# Side-chain swaps in a nanobody against an Lrp/AsnC family regulator

Target, an Lrp/AsnC family transcriptional regulator from the TACK group (possibly a single domain): MYALTVKAYVLIQVTPGKTDEILEQLVKIQGVKQASPVTGRYDIIAYVEAESIADLGRIVTRSIRAISGVLSTETAVVISS

Starting nanobody: QVQLVESGGGLVQAGGSLRLSCGASGTISNQFFMGWYRQASGKQRELVASIFSYGSTDYADSVKGRFTISRDNAKNTVYLQMNSLKPEDTAVYYCKAVLVDRGIYDFYWGQGTQVTVSS

Here is the predicted structure of the unmutated complex.
């Protein structure tokens, strides 16, 4: 991995009725650059930038998934420059 | 595009006070969240104080009772009043804003200002 920023979309499912509360926690997380509540299979899509794949993994597992009410996440790493 | 600029950092003796300011170079409307973070050398950046658009504030345990976040909406400026400073407060302090436009939450960071507390 070269010293380039890793970019990813994190697709988040949340406990029904908890979207606003989870957005309030998401805005506190370093590495999150954009977020939107959405319709469909997922409830929130967050755009995340990280220094490495390992750092991205820590953001997802230790920060995003740690928010009470987050049921699941799926991470889609951006593959083009 | 919004740019955030911190000011007010510097060198201060333990027990002293500093007031940090975070101003925007453009118009800030639809702000959802404003916050101050700090990063000490070799450590992870941590949230120290935050304020939501609806007025709710929160503080890290390590700064409660000593630091106060406030906002001047007319000037698009957020402040951090830091009292009873300790050497452990030495860090680069960063301002963060989250703006909401039609469901899109966009996150902005300032460049940081150094605070050094000597014993």
């Amino acid at each position: 991995m070269y010293a380039l920023t890793v970019k990813a979309y994190v697709l988040i499912q949340v406990t029904p009725g908890k979207t606003d509360e989870i957005l309030e926690q998401l805005v506190k997380i370093q590495g999150v650059k954009q977020a939107s509540p959405v319709t469909g299979r997922y409830d929130i899509i967050a755009y995340v930038e990280a220094e490495s794949i390992a750092d991205l993994g820590r953001i997802v597992t230790r920060s995003i998934r740690a928010i009470s009410g987050v049921l699941s996440t799926e991470t889609a790493v951006v593959i083009s420059s | 595009q919004v740019q955030l600029v911190e000011s007010g950092g510097g060198l201060v003796q333990a027990g002293g006070s500093l007031r940090l300011s975070c101003g925007a170079s453009g118009t800030i409307s639809n702000q959802f969240f404003m916050g101050w973070y700090r990063q000490a050398s070799g450590k992870q950046r941590e949230l120290v104080a935050s304020i939501f658009s609806y007025g709710s504030t929160d503080y890290a345990d390590s700064v409660k009772g000593r630091f106060t976040i406030s906002r001047d909406n007319a000037k698009n400026t957020v402040y951090l009043q830091m009292n009873s400073l300790k050497p452990e407060d030495t860090a680069v302090y960063y301002c963060k804003a989250v703006l909401v436009d039609r469901g899109i939450y966009d996150f902005y960071w300032g460049q940081g200002t150094q605070v050094t507390v000597s014993s």

Numbering is sequential along each chain, rather than following an antibody scheme. The target site has a helical face bearing Leu23, Glu24, Val27 and Lys28, followed by a loop and then a strand from Lys33 to Pro37. The nanobody's CDR1 and CDR2 cover the helix, while CDR3 pairs with the strand's backbone.

All structures and binding outcomes here are computational estimates, and none has been measured. Each candidate is built on the current lead, initially the starting nanobody, and swaps always refer to binder residues.

## 1. K96W + D106S + F107L

With these swaps in place, predicted binding is far weaker than for the starting design. No reliable complex emerges. Originally, Lys96 hydrogen-bonds to the target backbone at Val27 and Ile29, Asp106 bonds to Gln34, and Phe107 lies between helix and strand. Any of the swaps could be responsible.

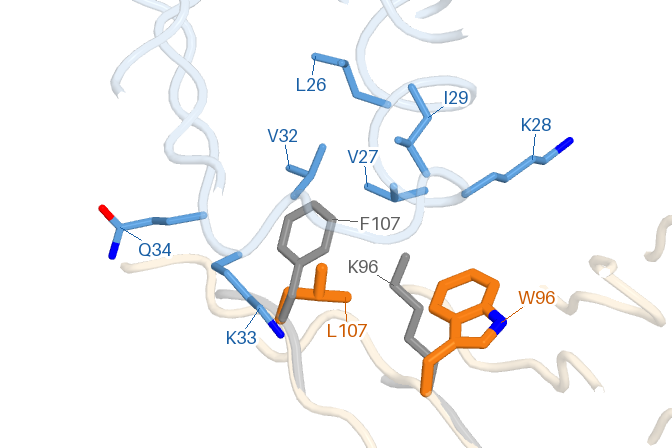
F107L and K96W overlaid on the earlier pose near target Val27, Ile29 and Val32, with old side chains gray, new ones orange and target residues blue. Each close-up shows one of several predicted models, with close polar atoms joined by dashes; some don't hold up in repeat predictions, and the text doesn't count them.

## 2. F107S

Predicted affinity for the F107S variant goes up. Phe107 touches a broad patch including target Leu26, Val27 and Val32. Serine gives up most of this, but keeps the backbone pairing with Lys33 and adds a hydrogen bond to the Val32 backbone. A small polar group probably suits this strand edge better than a ring. This becomes the current lead.

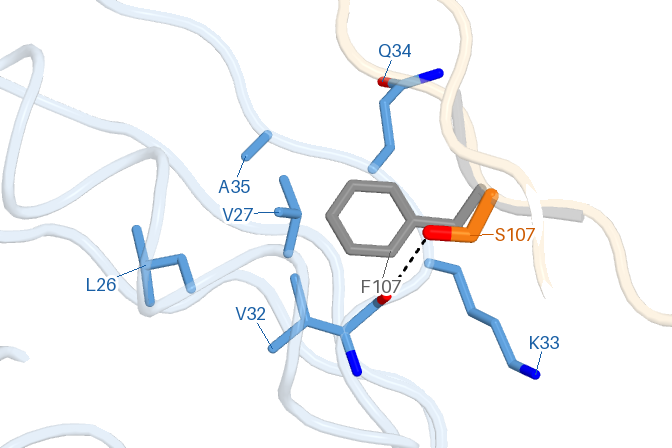
F107S beside target Val27, Val32 and Lys33.

## 3. G103L

As a variant of the current lead, G103L is predicted to be a weaker binder. Leucine keeps the backbone hydrogen bond to target Ser36 and adds contact with Pro37, so the contacts don't explain the drop. Perhaps the loop benefits from glycine's flexibility. Gly103 stays.

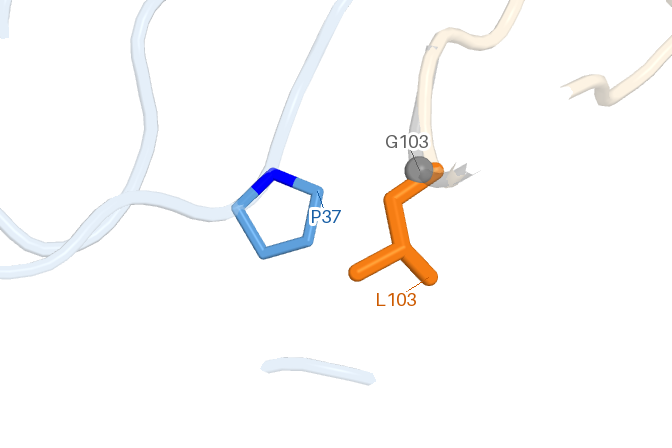
G103L next to target Pro37.

## 4. F32Y + F52L + Y105F

Against the current lead, this candidate likely loses on binding by a wide margin. Tyr32 and Phe105 keep their predecessors' contacts, but Leu52 no longer reaches target Lys28. The binder also loses Tyr54's bond to Glu24 and Ile104's contact with Gln34. Thinner coverage of the helix may contribute, though no swap is isolated.

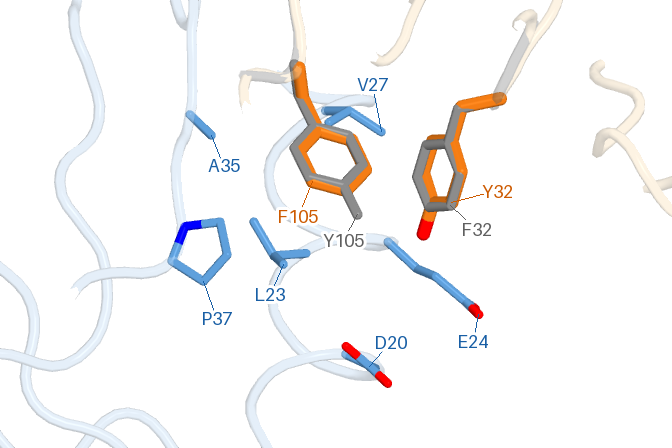
Y105F and F32Y near target Leu23, Glu24, Val27 and Pro37.

## 5. Y105M

For Y105M, computed binding is much lower. Tyr105 spans target Leu23, Val27, Ala35 and Pro37. Methionine preserves the backbone pairing with Ala35, but its side chain reaches only Leu23. A broad ring seems better able to bridge helix and strand.

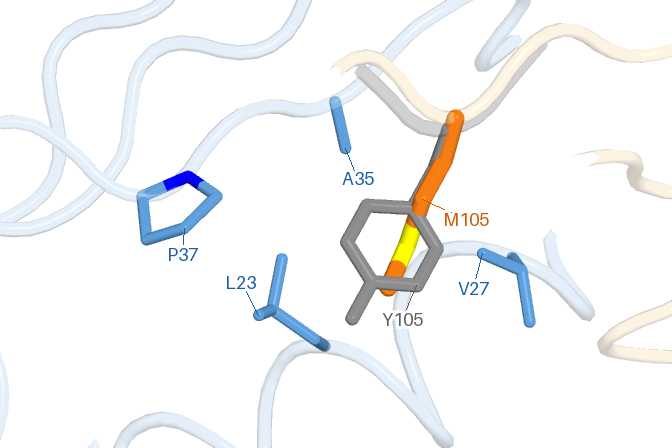
Y105M among target Leu23, Val27, Ala35 and Pro37.

## 6. F32N

With F32N in place, predicted binding is far weaker than for the current lead. Phe32 rests against target Glu24 and Val27, whereas the variant has no dependable docking position. Small, polar asparagine is probably a poor cover for the hydrophobic Val27.

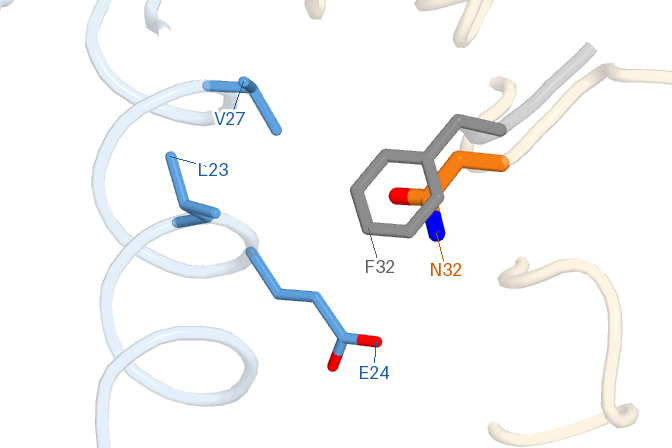
F32N near target Leu23, Glu24 and Val27.

## 7. F32Y + Y54F + S56K

Predicted affinity for this variant goes up. Ser56 has no stable target contact, but Lys56 forms a salt bridge with target Glu24. Phe54 rests against that glutamate in place of tyrosine's hydrogen bond. Tyr32 keeps Val27 but leaves Glu24, and Phe52 regains contact with Val27. The charge pair is a plausible contributor, though the credit can't be divided. All three swaps join the current lead.

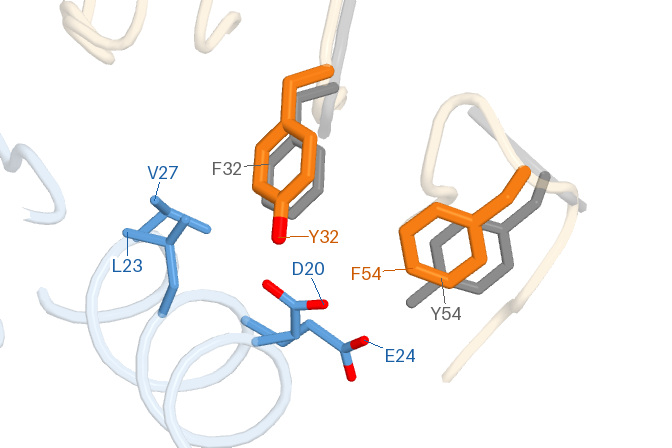
F32Y and Y54F along target Leu23, Glu24 and Val27.

## 8. D106N

As a variant of the current lead, D106N is predicted to be about equally effective. Asparagine still hydrogen-bonds to target Gln34, suggesting that this partner needs no negative charge. Some packing against Gln34 and the bond from Gly103 to target Ser36 disappear at little apparent cost. The current lead is unchanged.

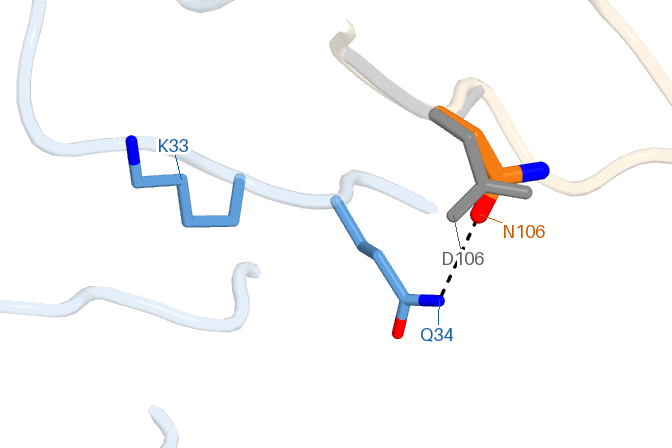
D106N beside target Lys33 and Gln34.

## 9. K96Y + I104T + S107H

Against the current lead, this candidate likely loses heavily on binding. Thr104 still touches target Gln34, but His107 leaves the strand and takes over Lys96's backbone partners, Val27 and Ile29. Tyr96 bonds to the Lys28 backbone instead. Framework Tyr37 and Arg45 lose their contacts and Tyr105 gains a backbone pairing with Lys33, suggesting that the binder has slipped out of register.

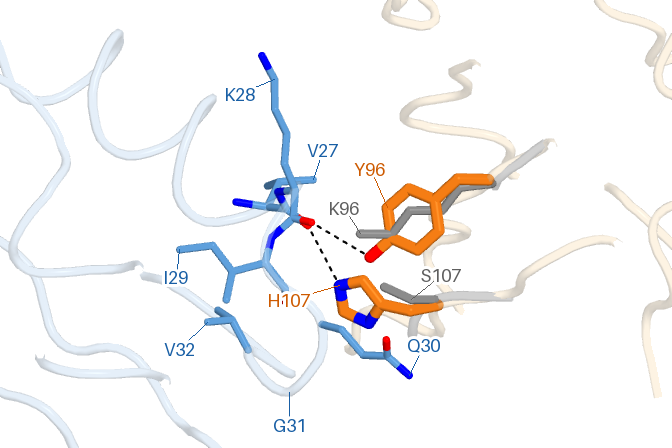
S107H and K96Y near target Val27 through Val32, with the old binder overlaid on the new pose.

## 10. F52R + F54W + D58E

For this combination, computed binding is much lower. Trp54 still meets target Glu24, and Glu58 preserves the salt bridge with Lys28. Arg52 bonds to the Glu24 backbone, but gives up phenylalanine's packing against Val27 and Lys28 and brings a positive charge close to that lysine. Repulsion is a reasonable suspect, and binder Phe33 also loses Val27.

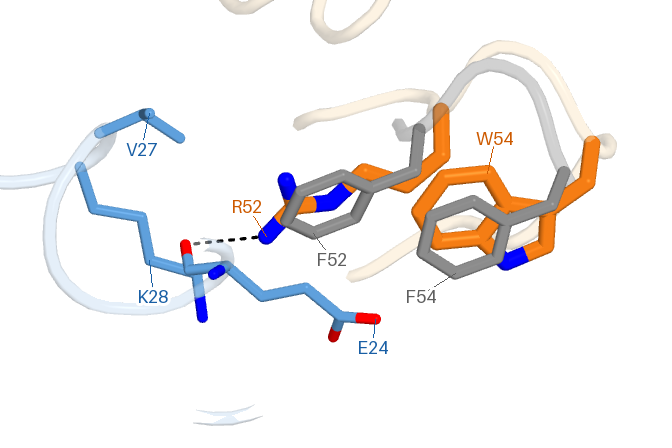
F52R and F54W facing target Glu24, Val27 and Lys28.

## 11. F52M + F54G + D106T

With these swaps in place, predicted binding is about the same as for the current lead. Thr106 preserves the contacts with target Gln34, but Met52 touches only Glu24 and Gly54 has no lasting contact. Tyr32 picks up Glu24, while Asp58's salt bridge and some other packing disappear. The contacts don't explain the tie, and the swaps are not kept.

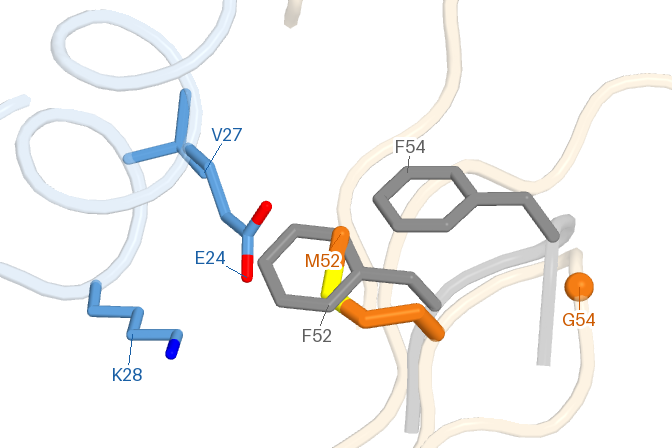
F52M and F54G facing target Glu24, Val27 and Lys28.

## 12. M34W + V100D + D106N

Predicted affinity for this variant goes up. Binder positions 34 and 100 have no consistent target contact before or after. Asn106 keeps the bond to target Gln34, Tyr32 gains Leu23, and Gly103 loses its bond to Ser36. Since D106N alone ties, the gain probably involves M34W or V100D, perhaps through loop shape. This becomes the current lead.

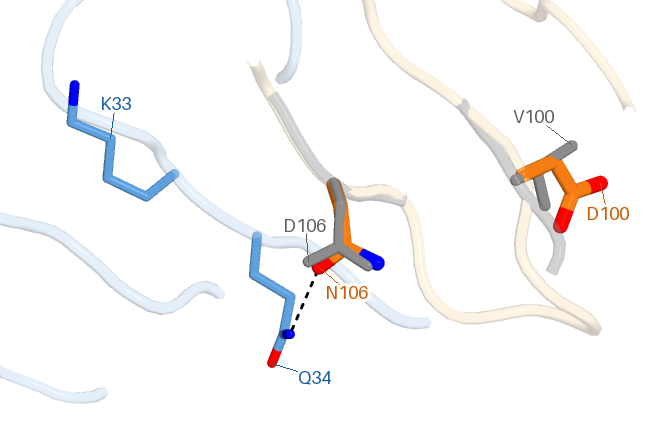
D106N and V100D, shown with target Lys33 and Gln34.

## 13. F52H

As a variant of the current lead, F52H is predicted to be a weaker binder. Histidine keeps target Glu24 but loses Val27 and Lys28. Hydrogen bonds gained by Tyr32 and Gly103 evidently don't compensate. The smaller, more polar ring probably covers this helix less well, so Phe52 stays.

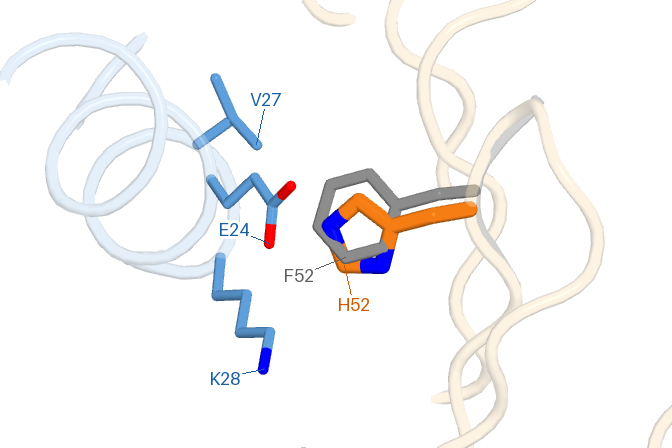
F52H opposite target Glu24, Val27 and Lys28.

## 14. F54Y + K56S + S107F

Against the current lead, this return to starting residues likely loses on binding. Tyr54 recovers its hydrogen bond to target Glu24, but Ser56 gives up the salt bridge. Phe107 packs broadly again without serine's bond to Val32, while Lys96 loses Ile29 and Trp109 loses Gln30. This fits the earlier gains without separating them.

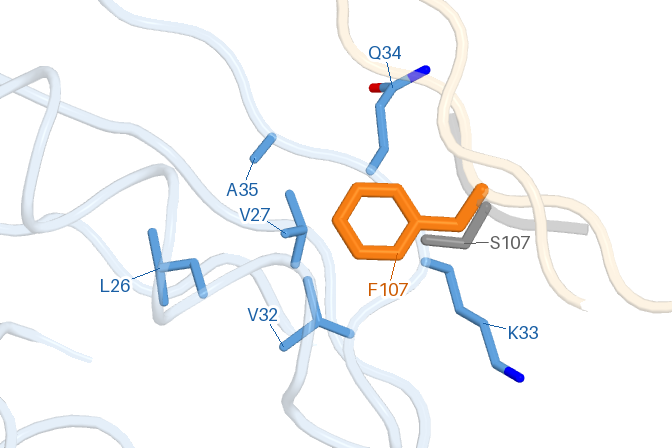
S107F among target Val27, Val32, Lys33 and Gln34.

## 15. F33W + F52W + Y105K

For this combination, computed binding is much lower, and the complex can't be modelled with confidence. Phe33 and Phe52 both normally cover target Val27 and Lys28, where a pair of tryptophans might be crowded. Lysine also puts a charge on the nonpolar patch under Tyr105. Either could matter.

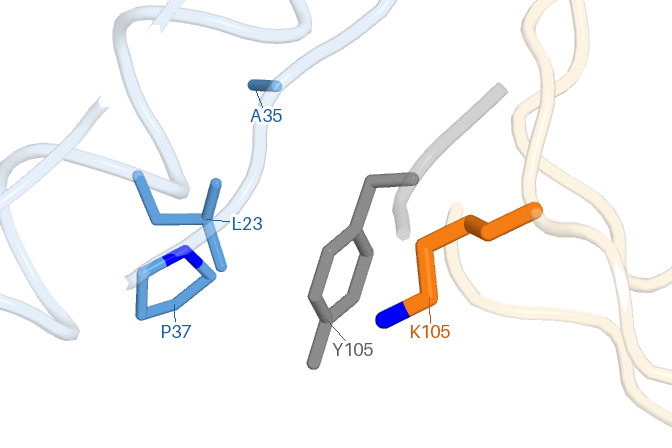
Y105K overlaid on the earlier pose near target Leu23, Ala35 and Pro37.

## 16. G103P + I104M + S107H

With these swaps in place, predicted binding is far weaker, and the binder's placement is uncertain. In the current lead, Gly103 only grazes the target strand, Ile104 touches Gln34, and Ser107 bonds to Val32 and Lys33. Proline's rigidity or histidine's bulk could disturb this strand pairing.

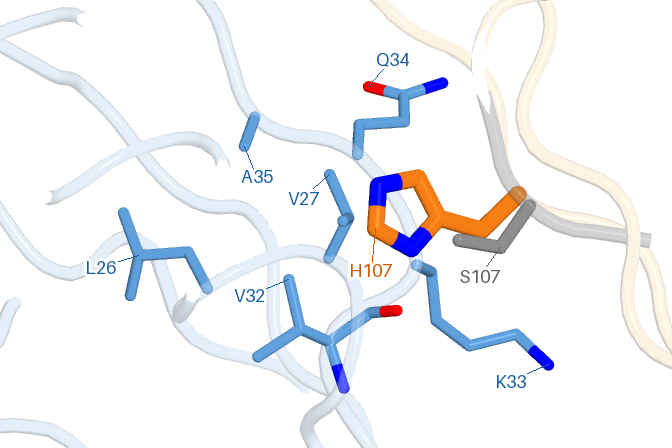
S107H near target Val32, Lys33 and Gln34.

## 17. D58Y + I104V + S107G

Predicted affinity for this variant goes down sharply, again with no trustworthy complex. The swaps remove the charge that pairs with target Lys28, shorten the side chain against Gln34, and delete Ser107's hydroxyl. Their individual costs are unknown.

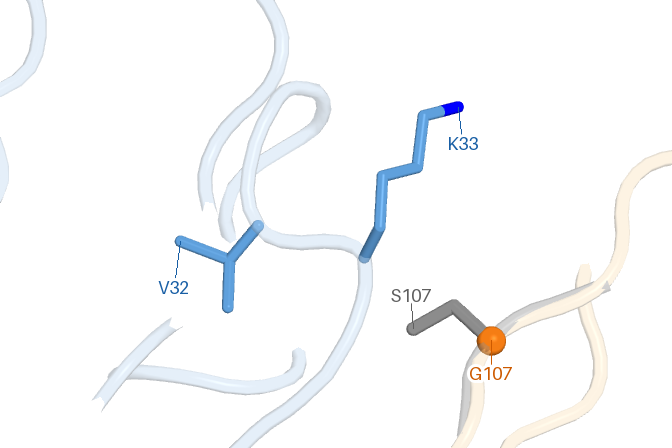
S107G overlaid on the earlier pose beside target Val32 and Lys33.

## 18. F52M + I104S + S107Q

As a variant of the current lead, this is predicted to be a much weaker binder. Met52 loses target Val27 and Lys28, and Ser104 trades packing against Gln34 for a hydrogen bond. Gln107 keeps the strand bonds and reaches the Ile29 backbone, which Lys96 loses. The longer side chain may be competing with that lysine.

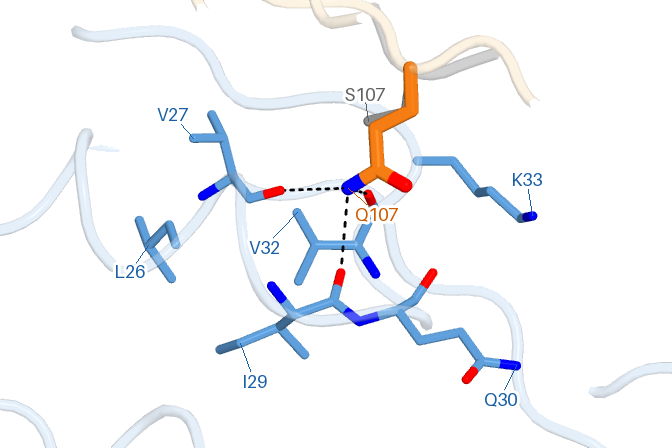
S107Q near target Ile29, Val32 and Lys33.

## 19. K96R + N106D + S107N

Against the current lead, this candidate likely loses badly on binding. Arg96 extends lysine's backbone bonds to target Lys28 and Val32, while Asn107 lacks serine's bond to Val32. Asp106 still bonds to Gln34. Aspartate and asparagine tie earlier at 106, so suspicion falls on the other swaps, despite arginine's extra hydrogen bonds.

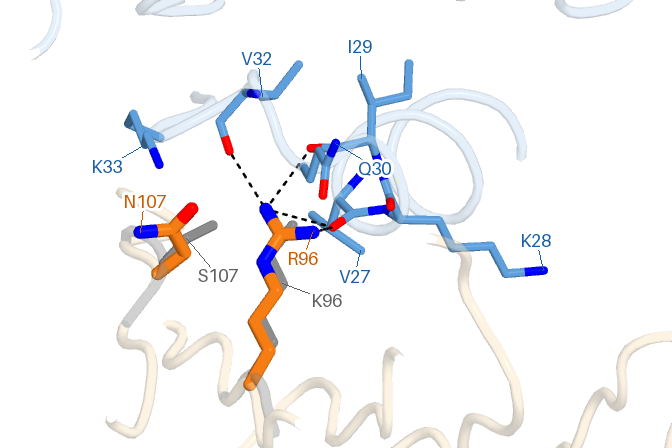
K96R and S107N near target Val27, Lys28, Ile29 and Val32.

## What this target wants from a binder

The best design overall is candidate 12, carrying F32Y + M34W + Y54F + S56K + V100D + D106N + F107S. It has a confidently modelled interface and is predicted to bind far better than the starting nanobody.

Final sequence: QVQLVESGGGLVQAGGSLRLSCGASGTISNQYFWGWYRQASGKQRELVASIFSFGKTDYADSVKGRFTISRDNAKNTVYLQMNSLKPEDTAVYYCKAVLDDRGIYNSYWGQGTQVTVSS

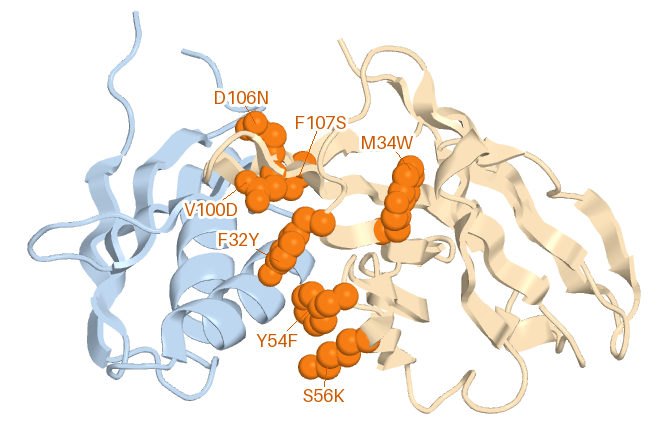
The final complex, with the target pale blue, the binder pale orange and side chains that differ from the start as orange spheres.

On the helix, the predictions favor aromatic cover for target Leu23 and Val27, supplied by binder Tyr32, Phe33, Phe52 and Tyr105. Single swaps support the rings at 32 and 105 most strongly. Phenylalanine beats histidine at 52, although methionine is tolerated in one combination. The best design also matches the helix's charges, with Lys56 against target Glu24 and Asp58 against target Lys28, though neither pair is tested alone.

Along the loop and strand, the predictions favor backbone recognition: Lys96 bonding to target Val27 and Ile29, Tyr105 pairing with Ala35, and a small Ser107 bonding to Val32 and Lys33. Binder position 106 accepts aspartate or asparagine as a partner for target Gln34, and Trp34 and Asp100 are worth keeping together for a possible indirect benefit.

They argue against giving up the rings at 32 or 105, adding bulk at 103 or 107, and probably placing positive charge near target Lys28. Every candidate that replaces Lys96 fares poorly, though always alongside other swaps. Extra contacts alone are no guarantee of better predicted binding.